The target is a bacterial Activator of Hsp90 ATPase homologue 1/2-like C-terminal domain-containing protein.

Target sequence: MTKDTYDLVLIRLLDAPADKLFRCWTEADLLKQWFAPKPWTTPEARLDVRPGGASSITMRSPEGQDMPNTGQYLEVVANRKLSFTDAFTGNWQPRDGQPFMVAVITFEPEGDKTRYVATVRHWSEADKKKHEEMGFHKGWGQCTDQLEALARTL

Starting minibinder sequence: QLPPEERESPSAESMMLYIEIIRKARAGELTPEERERAIRIAREEIKNYPGQREFFEFLLALLSQ

The two are predicted to dock like this:
């Protein structure tokens, strides 16, 4: 099916190896260090990184408001690809209500660097526009800078 | 590490379609034609994605109601 796509895409060449970037996404103790754009924090993360495995990540605002986010992994290709969605709560159990997105992250080595592509797909133009107006490019860009910095220390 | 052709999950695009089918089925909005087509697709996808058997079995069970 070709199609109507409602994608937001971030493309970067990151100065870190693909396997380190993948670890930062898939190990809870690492993810908590970069996932939330400062000054937000990530006090809790539980990651069952497998197709059908649940993800649970809580972000905390500077004012102390917790924003829990639950979802599920779809595709896991070690050191190369990770996709996930808020459409399931784990073990393929559908969420109540309308899901917001499916994210696809790819990590392609280019020498000592990684071609990092984050594609966030929405079911409607309205949801894509809402995500963009909430600051997708700035927010994901800032988080990606934090990810790169952490991966370089590993 | 799995090569791309041995992926354990359908593409994100395919998954978005299956999620919409699930929503329609739960809401009673799935036509008989859509139901029959979805059943045929799910049975074929079990062959293509054996690591996702639980998902497609869930989908088939939902579509059989």
């Amino acid at each position: 099916m070709t199609k109507d796509t409602y994608d937001l895409v971030l493309i970067r060449l990151l100065d870190a190896p693909a396997d380190k970037l993948f670890r930062c996404w898939t190990e809870a103790d690492l993810l908590k260090q970069w996932f939330a754009p400062k000054p937000w924090t990530t006090p809790e993360a539980r990651l069952d990184v497998r197709p059908g495995g649940a993800s649970s990540i809580t972000m905390r605002s500077p004012e102390g408001q917790d924003m829990p986010n639950t979802g599920q992994y779809l595709e896991v290709v070690a050191n190369r690809k990770l996709s996930f969605t808020d459409a399931f709560t784990g073990n393929w159990q559908p969420r109540d209500g309308q899901p917001f997105m499916v994210a696809v992250i790819t990590f392609e080595p280019e020498g000592d660097k990684t071609r990092y592509v984050a594609t966030v797909r929405h079911w409607s133009e309205a949801d894509k526009k809402k995500h963009e107006e909430m600051g997708f490019h700035k927010g994901w860009g800032q988080c990606t800078d934090q990810l790169e910095a952490l991966a370089r220390t590993l | 590490q799995l090569p791309p052709e041995e992926r354990e999950s359908p593409s994100a695009e395919s998954m978005m379609l299956y999620i919409e089918i699930i929503r329609k089925a739960r809401a009673g909005e799935l036509t008989p034609e859509e139901r029959e087509r979805a059943i045929r697709i799910a049975r074929e996808e079990i062959k293509n994605y054996p690591g996702q058997r639980e998902f497609f079995e869930f989908l088939l069970a939902l579509l059989s109601q």

All structures and binding effects here are computed predictions, untested by experiment.

## Variant 1

Q: Assume M16Y and I19A are introduced into the starting binder, the first parent. Is binding predicted to drop?

A: Yes, it is predicted to drop. In the parent's helix 2, M16 packs against target V102, R121 and W123, and I19 against target A87, F88 and W123. The variant cannot be placed reliably. Tyrosine may crowd its site or alanine may leave a gap.

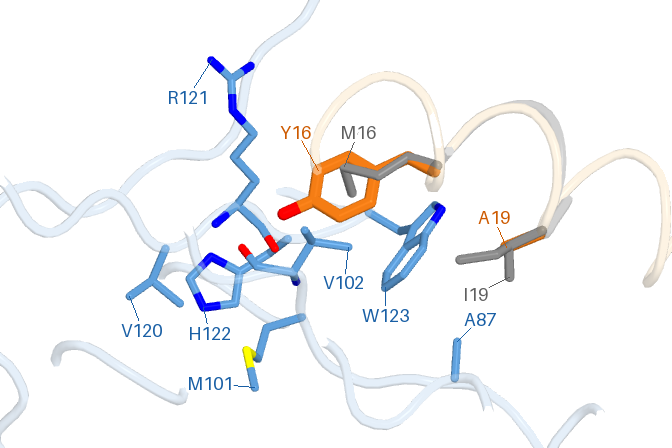
M16Y and I19A overlaid on the parent's pose near target A87, V102 and W123, with old side chains gray, new ones orange and target residues blue. These views use one predicted model apiece and draw its polar contacts as dashes; the description keeps to bonds found in a majority of the models.

## Variant 2

Q: Does E20D give better affinity than the parent has?

A: No, predicted affinity is about equal, so the parent stays. On helix 2, E20 has no stable target contact, whereas D20 hydrogen-bonds to target W123. That bond may merely replace one with water.

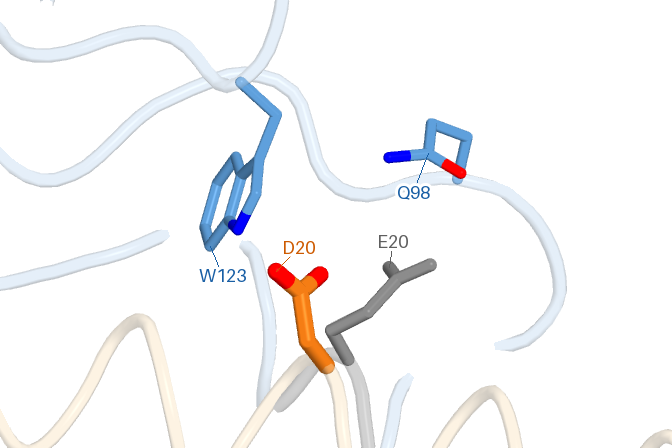
E20D beside target Q98 and W123.

## Variant 3

Q: Claim: the variant with M16L and R23S binds better than the parent. Agree or disagree?

A: Disagree; it is predicted to bind far worse. These helix 2 edits replace M16, which lies against target V102, R121 and W123, and R23, which grazes target Q98. No dependable binding arrangement emerges. Branched leucine may fit poorly where flexible methionine sat, but R23S could also contribute.

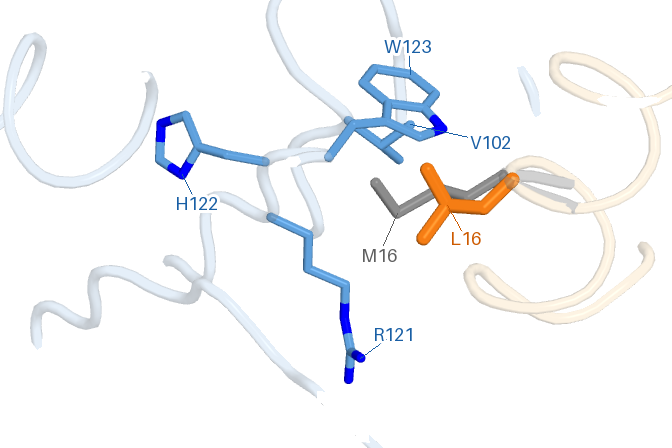
M16L overlaid on the parent's pose near target V102, R121 and W123.

## Variant 4

Q: How does R26K change affinity?

A: Predicted affinity is roughly unchanged, and the parent stays. R26 on helix 2 hydrogen-bonds to the target's R95 backbone and forms a salt bridge with its D96. Lysine only brushes target R95, suggesting that those polar links add little net strength.

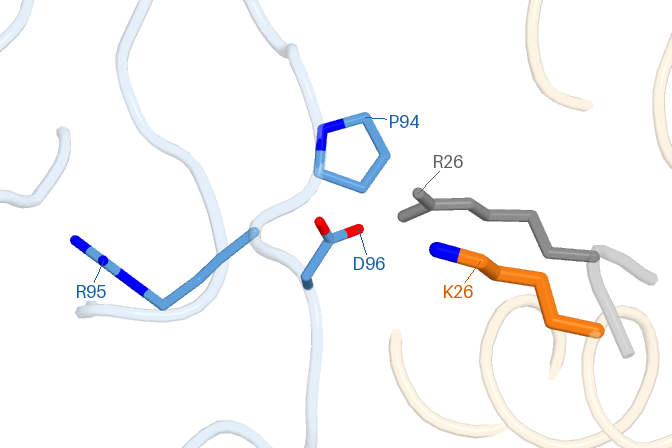
R26K beside target P94, R95 and D96.

## Variant 5

Q: Is the combined effect of M15E and M16R enhancing, neutral or detrimental?

A: It is predicted to be strongly detrimental. On helix 2, M15 normally meets target L74, F88 and W92, while M16 meets target V102, R121 and W123. The variant has no reliable placement, plausibly because burying charges against this largely nonpolar surface is costly.

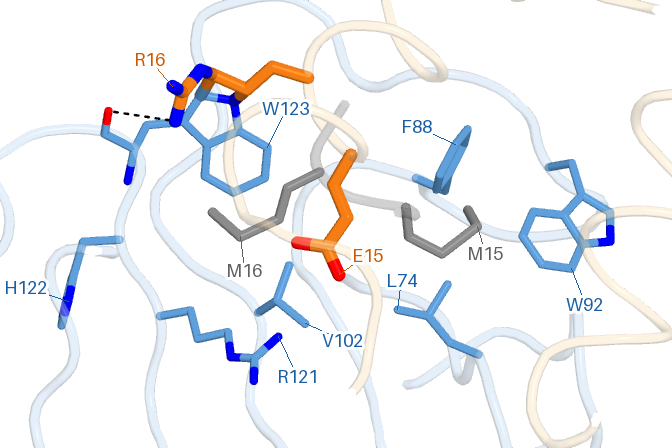
M15E and M16R with target L74, F88, W92, R121 and W123.

## Variant 6

Q: Do L17E, E20D and I22L together make the binder stick better?

A: Yes, predicted binding improves greatly, and this becomes the parent. Along helix 2, L17E gives up a glancing contact with target M1, D20 rests against target W123, and L22 keeps target P94 but leaves F88.

Elsewhere, binder S9 gains packing with target L74 and W92, and binder I19 with target P99. Binder R26 loses its salt bridge, and binder F55 loses target W92. The binder may settle more favorably overall, but no single edit can take the credit, and E20D alone was neutral.

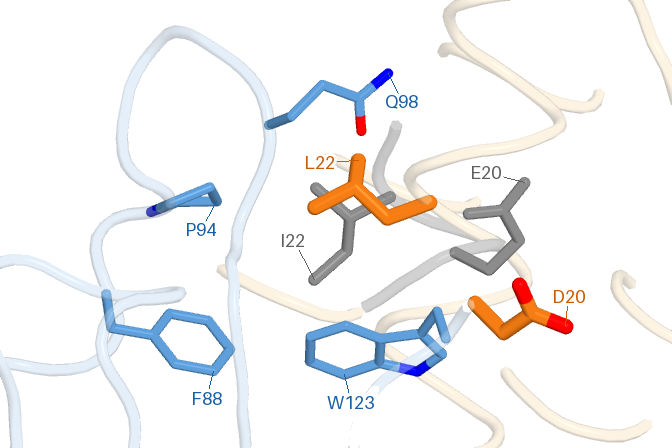
I22L and E20D near target F88, P94 and W123.

## Variant 7

Q: Assume S9T is introduced. Is binding predicted to drop?

A: No, it is predicted to rise, making this the parent. In a binder loop, S9 touches target L74, E75 and W92, whereas T9 touches target P51 and W92. Threonine's extra methyl group may suit those nonpolar rings.

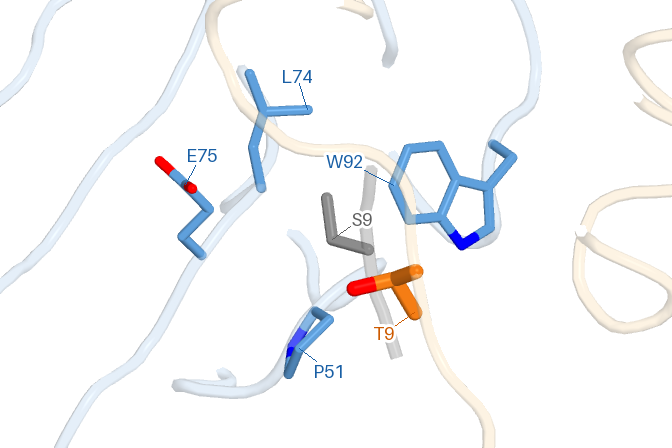
S9T among target P51, L74, E75 and W92.

## Variant 8

Q: Do S14E and Q52A give better affinity than the parent has?

A: Yes, predicted affinity is better, and both edits carry forward. Position 14 on helix 2 has no lasting target contact before or after, while loop position 52 stays against target W92. That tryptophan gains a hydrogen bond from the binder's G51 backbone and packing from its F55. Alanine may let the loop approach more closely, though S14E could also matter.

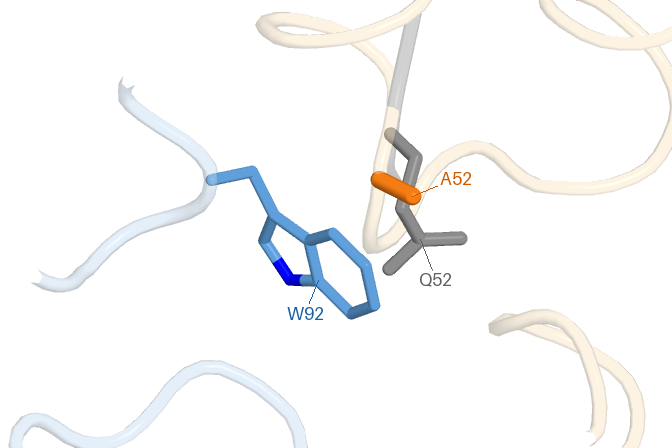
Q52A beside target W92.

## Variant 9

Q: Claim: the T9R variant binds better than the parent. Agree or disagree?

A: Disagree; it is predicted to bind worse. Both loop residues touch target P51 and W92, so the contacts alone do not explain the decline. A long, charged side chain may suit this spot less well.

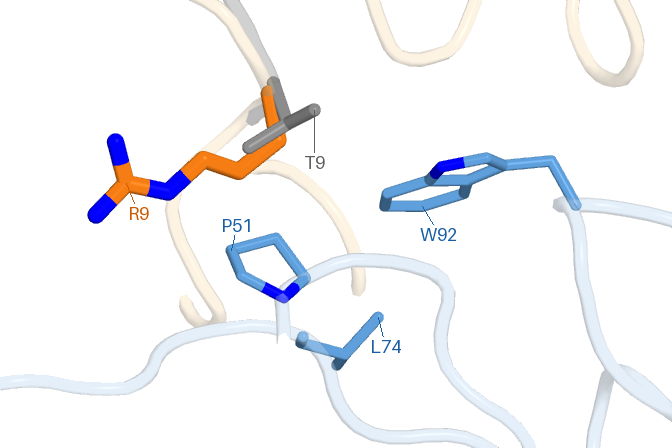
T9R near target P51, L74 and W92.

## Variant 10

Q: How does F55V change affinity?

A: It is expected to lower it. On helix 4, valine still reaches target F88 and W92, but probably covers their aromatic rings less fully than phenylalanine. Binder L22 gains packing with target P94, while binder R23 loses target Q98.

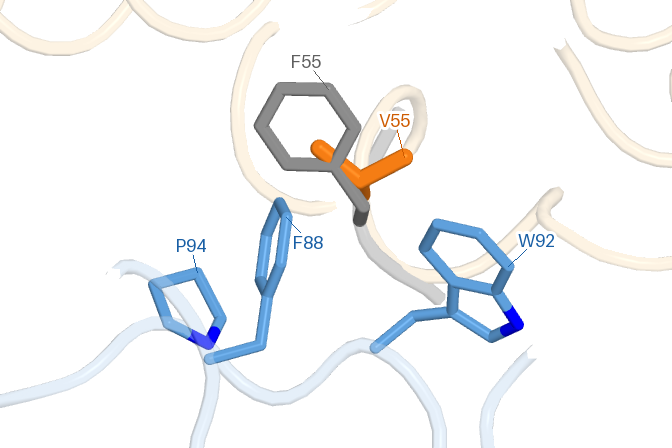
F55V beside target F88, W92 and P94.

## Variant 11

Q: Is E54V enhancing, neutral or detrimental for affinity?

A: It is predicted to be neutral and is not kept. E54 on helix 4 skims target N91, W92 and Q93. Valine packs against the latter two, but this apparently adds little.

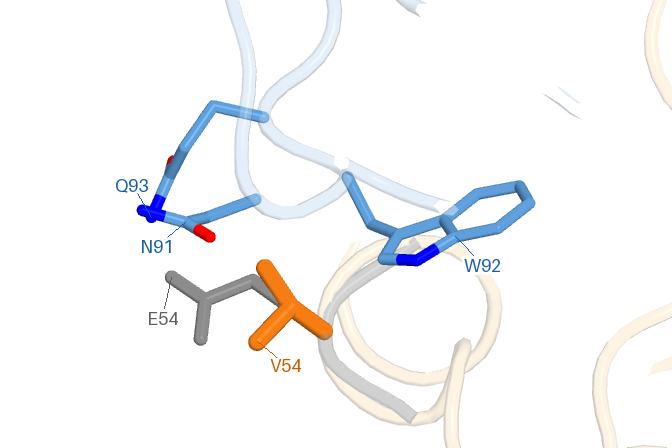
E54V beside target N91, W92 and Q93.

## Variant 12

Q: Would P10W, R23W and F55V help the binder hold the target?

A: No, modeled binding is far worse. In the binder's loop, W10 lies against target W92, which P10 only grazed along with L74 and E75. Binder R23 meets target Q98, P99 and W123; W23 instead meets target A87, P94, R95 and P99 and hydrogen-bonds to the G97 backbone. Binder V55 keeps target W92 but loses F88.

The binder shifts, separating its T9, A12 and M15 from target W92, E75 and F88, respectively. The new contacts seem not to repay these losses, and F55V is already unfavorable alone.

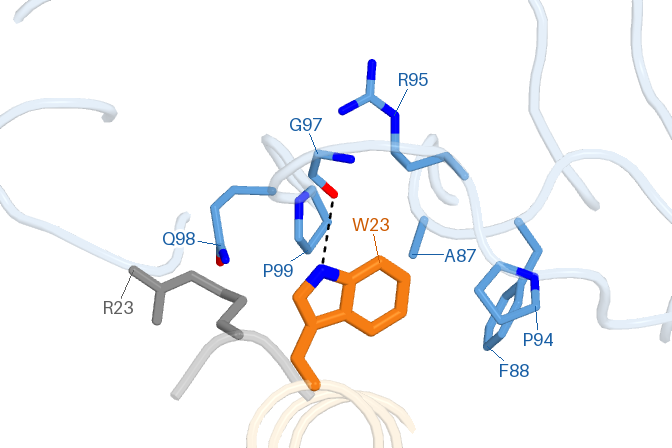
R23W near target A87, P94, R95, G97 and P99.

## Variant 13

Q: Assume M15L, D20E and R23K are introduced. Is binding predicted to drop?

A: Yes, it is predicted to drop sharply. On helix 2, L15 retains target L74, F88 and W92, and E20 retains target W123. K23 keeps target Q98 but loses P99 and W123, and binder R26 loses a hydrogen bond to the target's G97 backbone. Lysine lacks arginine's flat packing group, which may matter, although the edits are not separated.

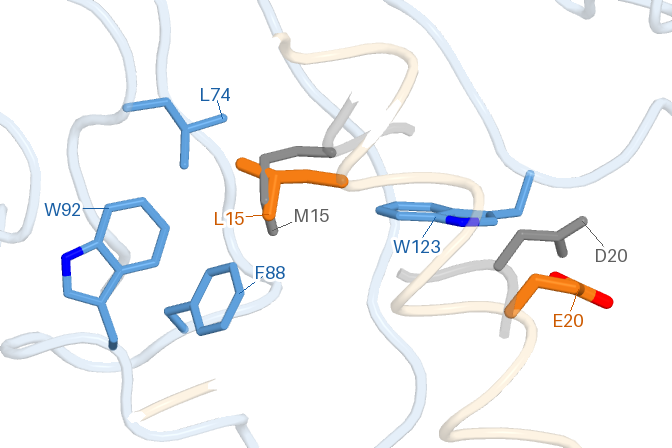
M15L and D20E with target L74, F88, W92 and W123.

## Variant 14

Q: Do I19V and R23M give better affinity than the parent has?

A: No, predicted affinity is poorer. On helix 2, the shorter V19 keeps target A87, F88 and W123 but misses P99, while M23 keeps target P99 and W123 but misses Q98. Binder R26 again loses target G97. Reduced reach at either position could be responsible.

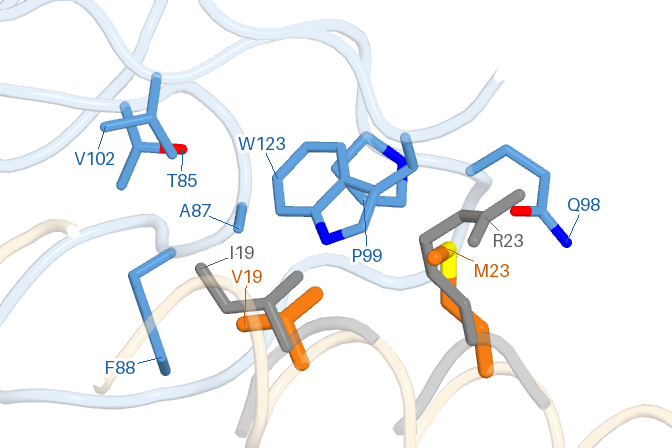
I19V and R23M near target F88, Q98, P99 and W123.

## Variant 15

Q: Claim: I19Q improves on the parent. Agree or disagree?

A: Disagree; predicted binding is far worse. Glutamine keeps target A87 and W123 but loses F88 and P99. Its helix 2 neighbors D20 and R23 lose target W123, and R23 also loses target P99. A polar amide probably fits this hydrophobic site poorly and unsettles nearby packing.

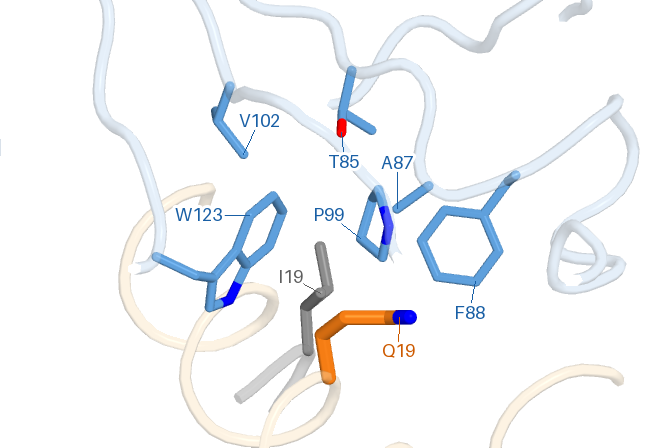
I19Q among target A87, F88, P99 and W123.

## Variant 16

Q: How does D20W change affinity?

A: Computed affinity stays about level, so the parent remains. On helix 2, W20 keeps target W123 and adds target K3. Binder R23 gains a hydrogen bond to the target's P99 backbone and a salt bridge to its D127, but binder I19 loses target F88. These changes may cancel.

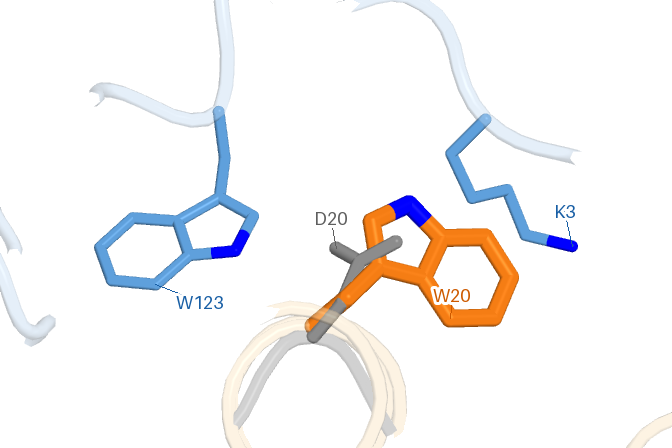
D20W beside target K3 and W123.

## What the predictions favor

The best design is variant 8, which carries S9T, S14E, L17E, E20D, I22L and Q52A. Its interface is confidently modeled, and it is predicted to bind far better than the start.

Final sequence: QLPPEERETPSAEEMMEYIDILRKARAGELTPEERERAIRIAREEIKNYPGAREFFEFLLALLSQ

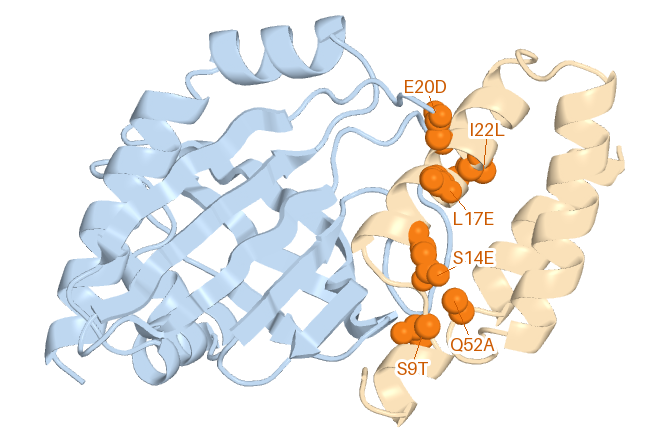
The final complex, with the target pale blue, the binder pale orange and side chains that differ from the start as orange spheres.

The predictions favor a hydrophobic face on binder helix 2, with M15, M16 and I19 covering target L74, F88, W92, V102 and W123. The evidence is clearest for a nonpolar residue at position 19; support for both methionines and the nearby R23 comes from combined edits. Around target W92, they favor a binder with compact T9, aromatic F55 and possibly small A52, while binder F58 rests against target P94.

Binder positions 20, 26 and 54 tolerate the single edits tried, and extra contacts at 20 or 54 alone bring no clear predicted gain. The predictions argue against polar or charged residues in the hydrophobic face, arginine at position 9 and shrinking F55 to valine.